Side-chain choices in a minibinder against an Hpt domain-containing protein

The target is an Hpt domain-containing protein from Georgenia, possibly a single domain of it, with this sequence: MNEGALDRSQLSGLVEQVGVQATAGMVDRFIEMVPARLSRLRLAVVTGEDLRDVSLSLGCSAQMLGAHALADAATRCRTEHGAAAERALAEVEALAGPTCHALRGARAALSGR

The site is a mostly helical surface, addressed by a 75-residue minibinder that starts as: MIKFLSLPKDEKLAAIVYFLEDTVAEYKREAAQDPEKIEESKELLKDIIEQVAERNGPENPEALEKLEELLKELN

This is the structural model for those sequences.
């Protein structure tokens, strides 16, 4: 498990605000949306269309759940250009799996085992 | 990093409402492509929104109003 993929203390803040069940549901929904969001982000980087909205959607969601590395990479997709933006996209795609793995672990801990 | 944890309670709630609004928008995009494939996702979203509204709504009428609008959008 990559310690940089997820700051678990952020999930504790969510639990305090909305409860364990809602937090777990938000995690589950985020993981479920990742494939579609990656597909949209890749298209947005290539075409330039909707890039800001797609990158903010993924980045803000990731940031709230404590996935800071994923959020930072998503941000760079819209702030970089050319090859650098393509490298940022590759980073998002590489981070998605480890991030979801860490989120599943944290989500399981919320359920009490 | 504890950026979310250090936010005032109302700002934390505002961030959560934004997440839910974004999530509903993504759900509607997916549902437009394949309505029958995402029935379970719709019920999950309704449950989350209802729980957030129940826990935080009495103290924040503005957030409650937004959450109720999201529930209407989900039918």
């Amino acid at each position: 498990m990559n310690e940089g993929a997820l700051d678990r203390s952020q999930l504790s803040g969510l639990v305090e605000q909305v409860g364990v069940q809602a937090t777990a549901g938000m995690v589950d929904r985020f993981i479920e949306m990742v494939p579609a969001r990656l597909s949209r982000l890749r298209l947005a980087v290539v075409t330039g269309e909707d890039l800001r909205d797609v990158s903010l959607s993924l980045g803000c969601s990731a940031q709230m759940l404590g996935a800071h590395a994923l959020a930072d990479a998503a941000t760079r997709c819209r702030t970089e250009h050319g090859a650098a933006a393509e490298r940022a996209l590759a980073e998002v795609e590489a981070l998605a799996g480890p991030t979801c793995h860490a989120l599943r672990g944290a989500r399981a801990a919320l359920s009490g085992r | 990093m504890i950026k979310f944890l250090s936010l005032p309670k109302d700002e934390k709630l505002a961030a959560i409402v934004y997440f839910l609004e974004d999530t509903v928008a993504e759900y509607k995009r997916e549902a437009a492509q394949d309505p029958e494939k995402i029935e379970e996702s719709k019920e999950l979203l309704k449950d989350i929104i209802e729980q957030v509204a129940e826990r935080n709504g009495p103290e924040n009428p503005e957030a409650l109003e937004k959450l109720e609008e999201l529930l209407k959008e989900l039918n």

On the target, the site includes hydrophobic L14, V18, M26, F30, M33 and M64, polar Q10, Q17, S57 and Q63, and charged R29, E32, R37 and R40. All structures and effects here come from comparing computer predictions, not from measurements. Every substitution is in the binder, and each design is built on and compared with the best so far, called the working design.

Is E30->D bad news for predicted binding? No, it is neither good nor bad. The binder's E30, in its first helix, forms a salt bridge with target R29, whereas the shorter aspartate finds no lasting partner. That bridge appears dispensable, and the working design stays as it is.

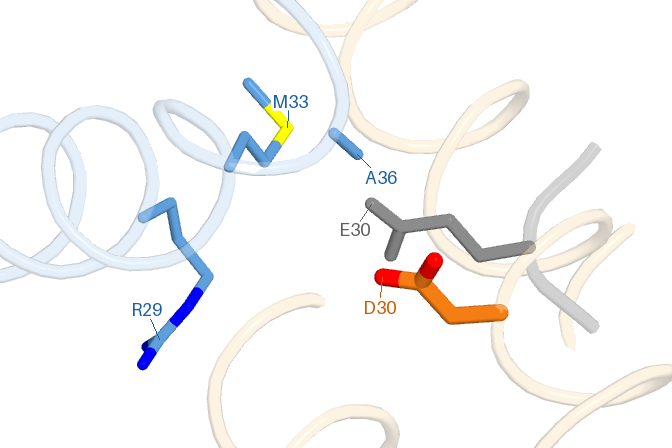
E30->D is shown with target R29, M33 and A36, with the old side chain gray, the new one orange and target residues blue. These views use one predicted model apiece and draw its polar contacts as dashes; the description keeps to bonds found in a majority of the models.

Would M1->T + T23->K hurt the binder's modelled grip? Yes, severely. The binder's M1, in the opening loop, only grazes the target, while T23 in the first helix rests against target R29 and M33. The variant cannot be placed reliably, so its contacts are unknown. A long, positive lysine beside an arginine is a plausible cause, though neither substitution is tested alone. Both are dropped.

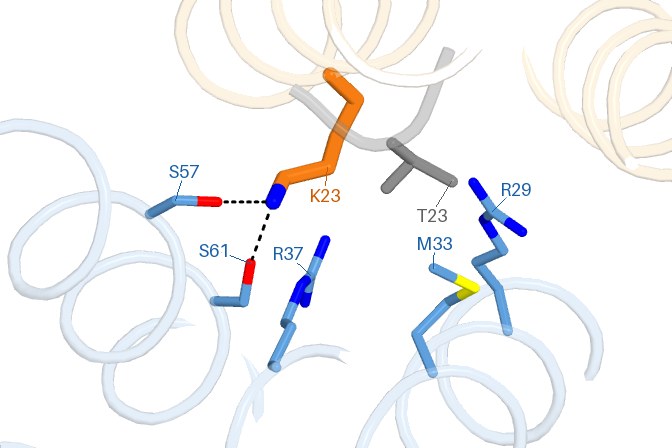
T23->K is shown with target R29, M33, R37, S57 and S61.

Is I16->N + I48->Q predicted to bind worse than the working design? Yes, far worse. From the first helix, I16 meets target L14, Q17, V18 and M26; from the second, I48 meets target G25 and M26. With amides at both positions, no dependable arrangement of the complex emerges. Burying polar groups against this greasy patch probably costs too much, and both isoleucines stay.

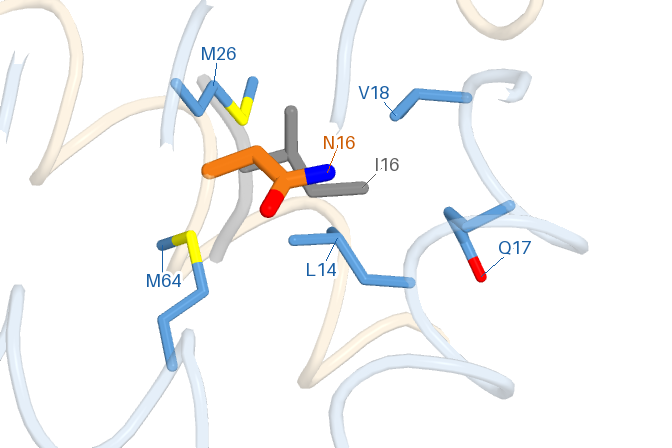
I16->N is shown with target L14, Q17, V18, M26 and M64.

True or false: L5->D + F19->Y strengthens predicted binding? False; it is essentially unchanged, and the pair is not kept. The loop's L5 lies against target S9 and G13, which aspartate only brushes. In the first helix, tyrosine preserves the contacts of F19 with target M26, S61 and M64 and adds a hydrogen bond to the M26 backbone. Retaining an aromatic ring may explain the tolerance, although a gain and a loss could also cancel.

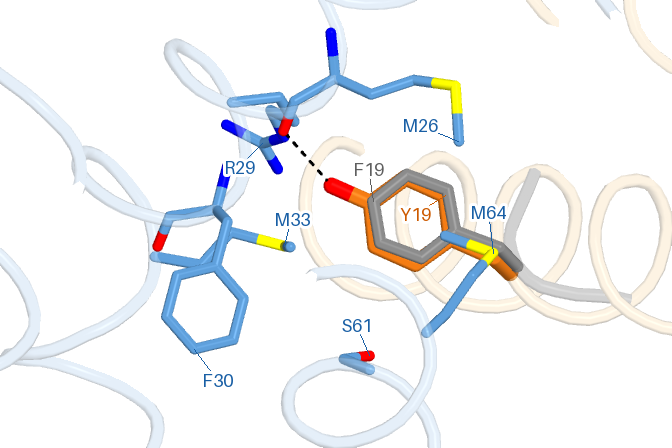
F19->Y is shown with target M26, F30, M33, S61 and M64.

Is F19->R + R55->H expected to increase affinity? No; a large decrease is expected, and the pair is discarded. Arginine puts a charge where F19 sits between target methionines. Histidine shortens the second helix's R55, which hydrogen-bonds to the backbone of target Q17 and leans on target V18 and G19. Either could do harm, and the variant's placement is too uncertain to reveal new contacts.

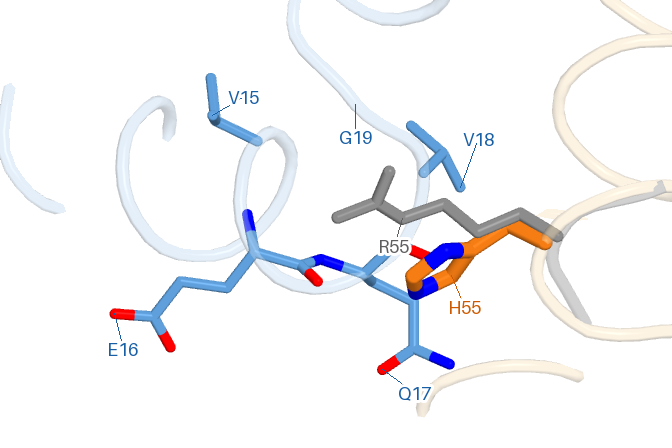
R55->H is overlaid on the earlier design's pose, with target V15, E16, Q17, V18 and G19.

Imagine a binder that differs from the working design only by F4->A + F19->R. How would its predicted affinity compare? It would be much lower. The loop's F4 ordinarily nestles against target L14, Q10 and M64, sharing that methionine with the binder's F19. Without the two rings, there is no trustworthy model of the complex. Arginine at position 19 is again suspect, but never appears alone. Both phenylalanines remain.

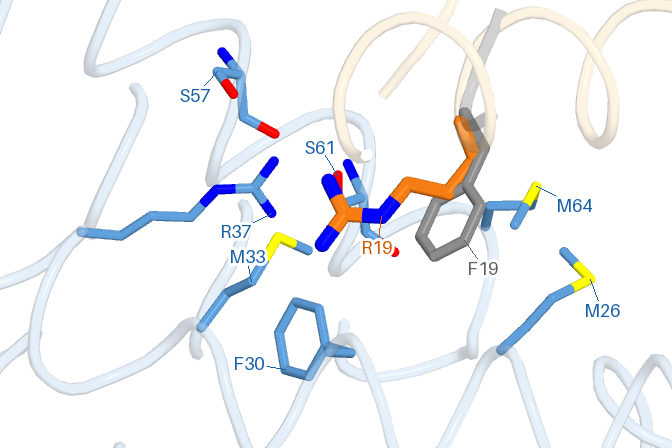
F19->R is overlaid on the earlier design's pose, with target M26, F30, M33, R37 and M64.

Does S41->Y spell trouble for predicted binding? No, it makes little difference. The second helix's S41 hydrogen-bonds to target R29 and E32. Tyrosine keeps only the bond to E32 but also lies against that residue, while the binder's F19 picks up target F30. The trade seems even, and serine stays.

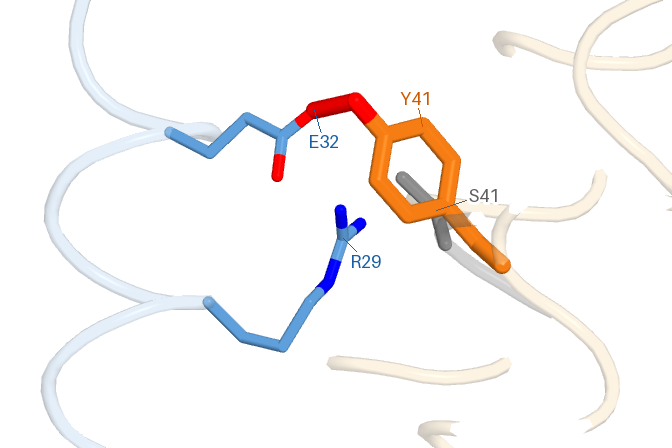
S41->Y is shown with target R29 and E32.

Would I16->V weaken the binder's computed hold on the target? No, it would improve it. Valine, one carbon smaller, keeps target V18 and M26 but gives up L14 and Q17. Meanwhile the binder's loop gains backbone hydrogen bonds from I2 to target Q63 and from L5 to target Q10, plus a salt bridge from K3 to target D7. A smaller, still hydrophobic side chain may let the loop settle closer. This becomes the working design.

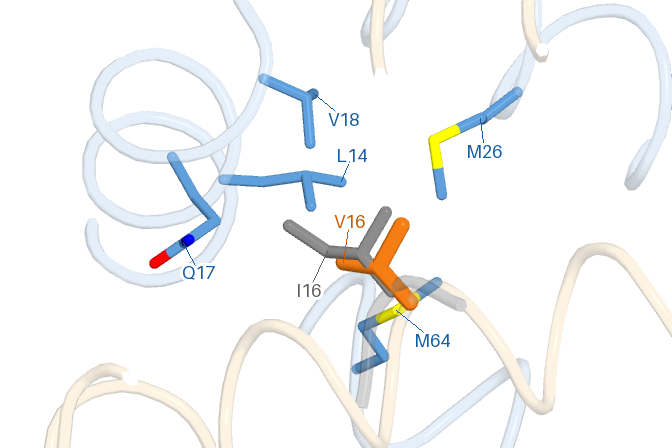
I16->V is shown with target L14, Q17, V18, M26 and M64.

Is F19->L + Q51->S worse at binding than the working design? Yes, it is predicted to be far worse. Leucine still reaches target M26, S61 and M64, but serine loses the hydrogen bond from Q51, in the second helix, to the backbone of target A22. The binder's F4 and L5 also lose their backbone bonds to target Q10. Leucine may fill the space less well than a ring, though the blame cannot be divided. Neither substitution is kept.

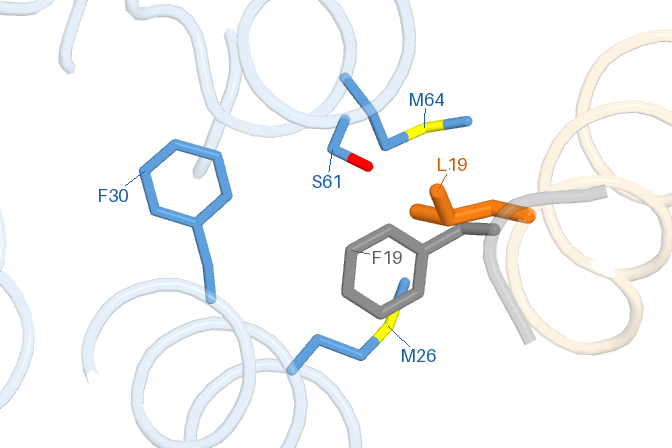
F19->L is shown with target M26, F30, S61 and M64.

True or false: L13->Y + E26->D tightens modelled binding? False; it gets weaker, and the pair is set aside. Both positions lie in the first helix. Residue 13 only skims target Q17 before and after. Aspartate keeps the contact of E26 with target M33 and its salt bridge to target R40, even adding one to target R37. These contacts do not explain the decline.

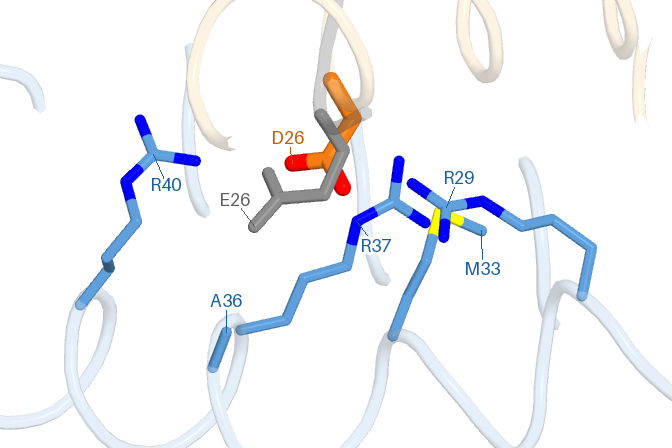
E26->D is shown with target M33, R37 and R40.

Is Y18->R + K37->G expected to raise affinity? Yes, a large increase is expected. The first helix's Y18 lies against target C60, whereas arginine only grazes target L56 and C60. Position 37, in the second helix, has no stable target contact either way. The binder's M1 now settles on target G59 and C60 and bonds through its backbone to target Q63, although K3 loses its salt bridge. Removing the tyrosine may make room for the start of the chain, but neither substitution can be credited alone. Both enter the working design.

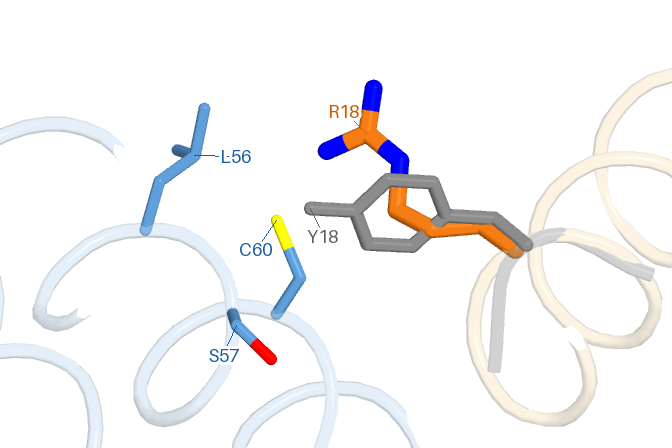
Y18->R is shown with target L56, S57 and C60.

Suppose the only change to the working design is L13->E. How would predicted affinity compare? It would be lower. Glutamate, like leucine, makes only glancing contact with target Q17, so the contacts offer no explanation. Leucine might support the binder's own fold, which would also fit the earlier decline involving tyrosine here. It is retained.

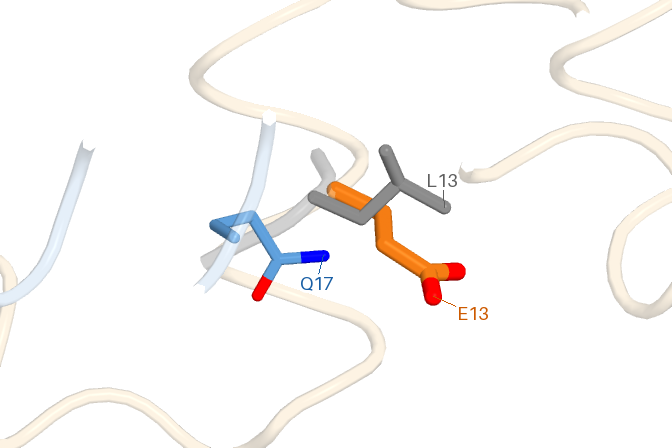
L13->E is shown with target Q17.

Is F4->N bad news for computed binding? Yes, very bad news. The binder's F4 fits against target G13, L14 and M64 and bonds through its backbone to target Q10. Asparagine holds no persistent contact, and the binder's M1 lets go of target G59, C60 and Q63. New contacts from the first helix to target M26 and M64 do not compensate. The ring appears to anchor the loop, and it stays.

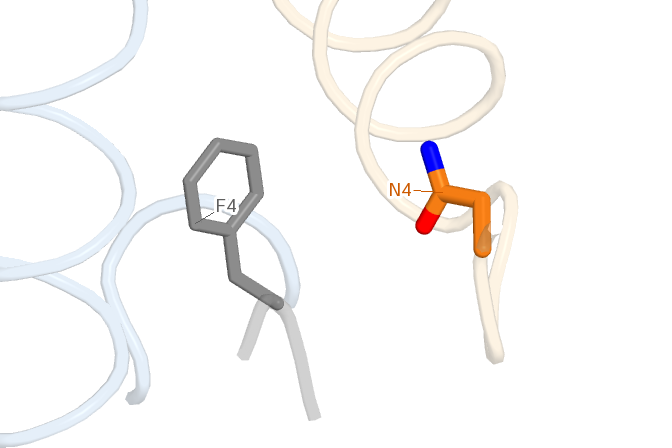
F4->N is shown with the old binder laid onto the new pose and no target residue near enough to draw.

Would R18->Q + F19->L loosen the binder's predicted grip? Yes, greatly. Glutamine loses even the light touch of R18 on the target. Where F19 meets target M26, F30, S61 and M64, leucine keeps just the last two, and the loop loses backbone bonds to target Q10 and Q63. A second steep drop with leucine suggests that the ring matters, though both cases involve another substitution. The working design is unchanged.

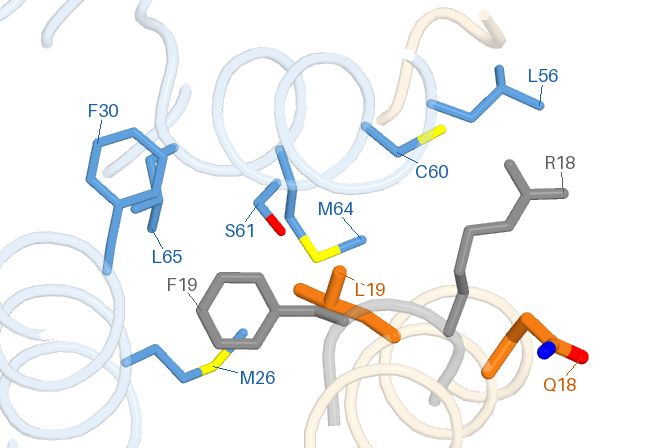
R18->Q + F19->L is shown with target M26, F30, L56, C60, S61 and M64.

Is I2->K + T23->A predicted to bind less well than the working design? No, it is predicted to bind better. Loop position 2 keeps its bond to target Q63, made through the backbone. Alanine keeps the contact of T23 with target M33 and exchanges packing against target R29 for a backbone hydrogen bond. The binder's K12, V16 and F19 gain contacts with target Q17, M26 and M33, respectively. A smaller residue 23 may let the first helix sit closer, but its share is not isolated. Both are carried forward.

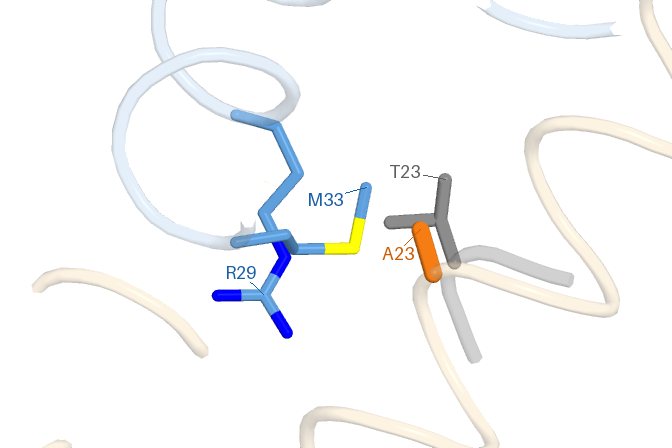
T23->A is shown with target R29 and M33.

True or false: A23->S improves computed binding? False; it holds about steady. Serine preserves both the backbone bond to target R29 and the contact with target M33, and the binder's F19 gains a contact with that same arginine. A small side chain seems to suffice, with or without a hydroxyl. Alanine stays.

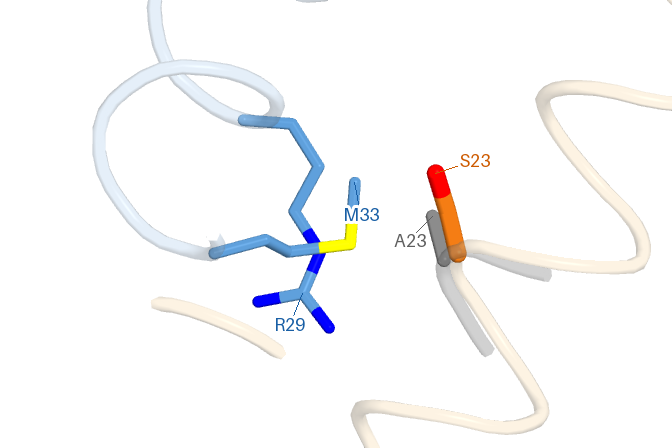
A23->S is shown with target R29 and M33.

Is K12->N + V16->F expected to increase affinity? No; a steep decrease is expected. In the first helix, residue 12 shifts from target Q17 to L14, and phenylalanine adds target L14 and M64 to valine's contacts. Yet the binder's M1 loses its hold on target G59 and Q63. The bulky ring may crowd the loop away, consistent with valine outperforming isoleucine, though asparagine could contribute. Neither is adopted.

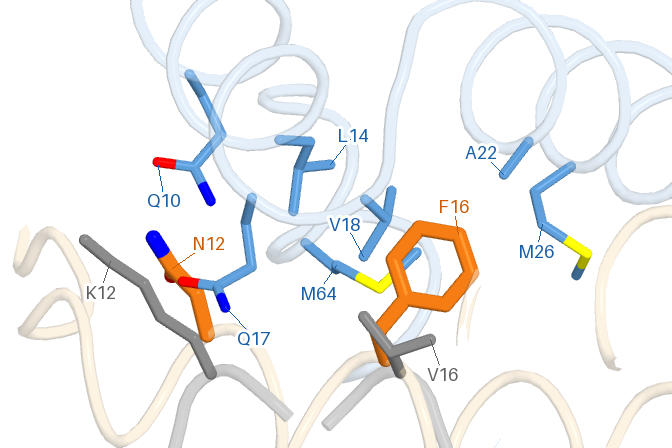
K12->N + V16->F is shown with target L14, Q17, V18, M26 and M64.

The best design overall carries I2->K + I16->V + Y18->R + T23->A + K37->G and is predicted to bind far better than the start, with a confidently modelled interface. Its sequence is: MKKFLSLPKDEKLAAVVRFLEDAVAEYKREAAQDPEGIEESKELLKDIIEQVAERNGPENPEALEKLEELLKELN

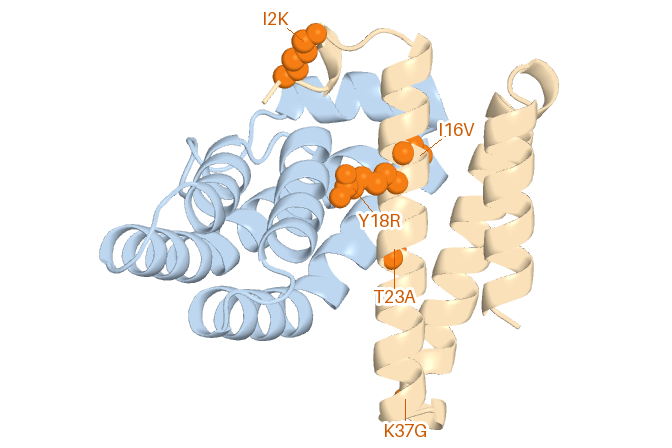
The whole final complex is shown with the target pale blue, the binder pale orange and side chains that differ from the start as orange spheres.

Against this target, the predictions favor two aromatic anchors: binder F4 against target G13, L14 and M64, and binder F19 among target M26, F30, M33 and M64, where tyrosine also seems tolerated. They favor a compact hydrophobic valine at binder position 16, alanine or serine at 23, and leucine at 13. Better designs also seat the opening loop so that its backbone bonds to target Q10 and Q63. Binder R18 with G37 is favored as a pair, as is K2 with A23. The second helix keeps hydrophobic I48 against target M26, and Q51 and R55 bonded to the target backbone, although their importance rests on paired substitutions. Binder positions 30 and 41 appear more forgiving.

The predictions argue against losing the ring at binder position 4 or putting glutamate at 13. With less certainty, because other substitutions come with them, they also disfavor arginine or leucine at 19, asparagine or phenylalanine at 16, and lysine at 23. Extra contacts at one position do not ensure better predicted binding, particularly when the opening loop loses its hold.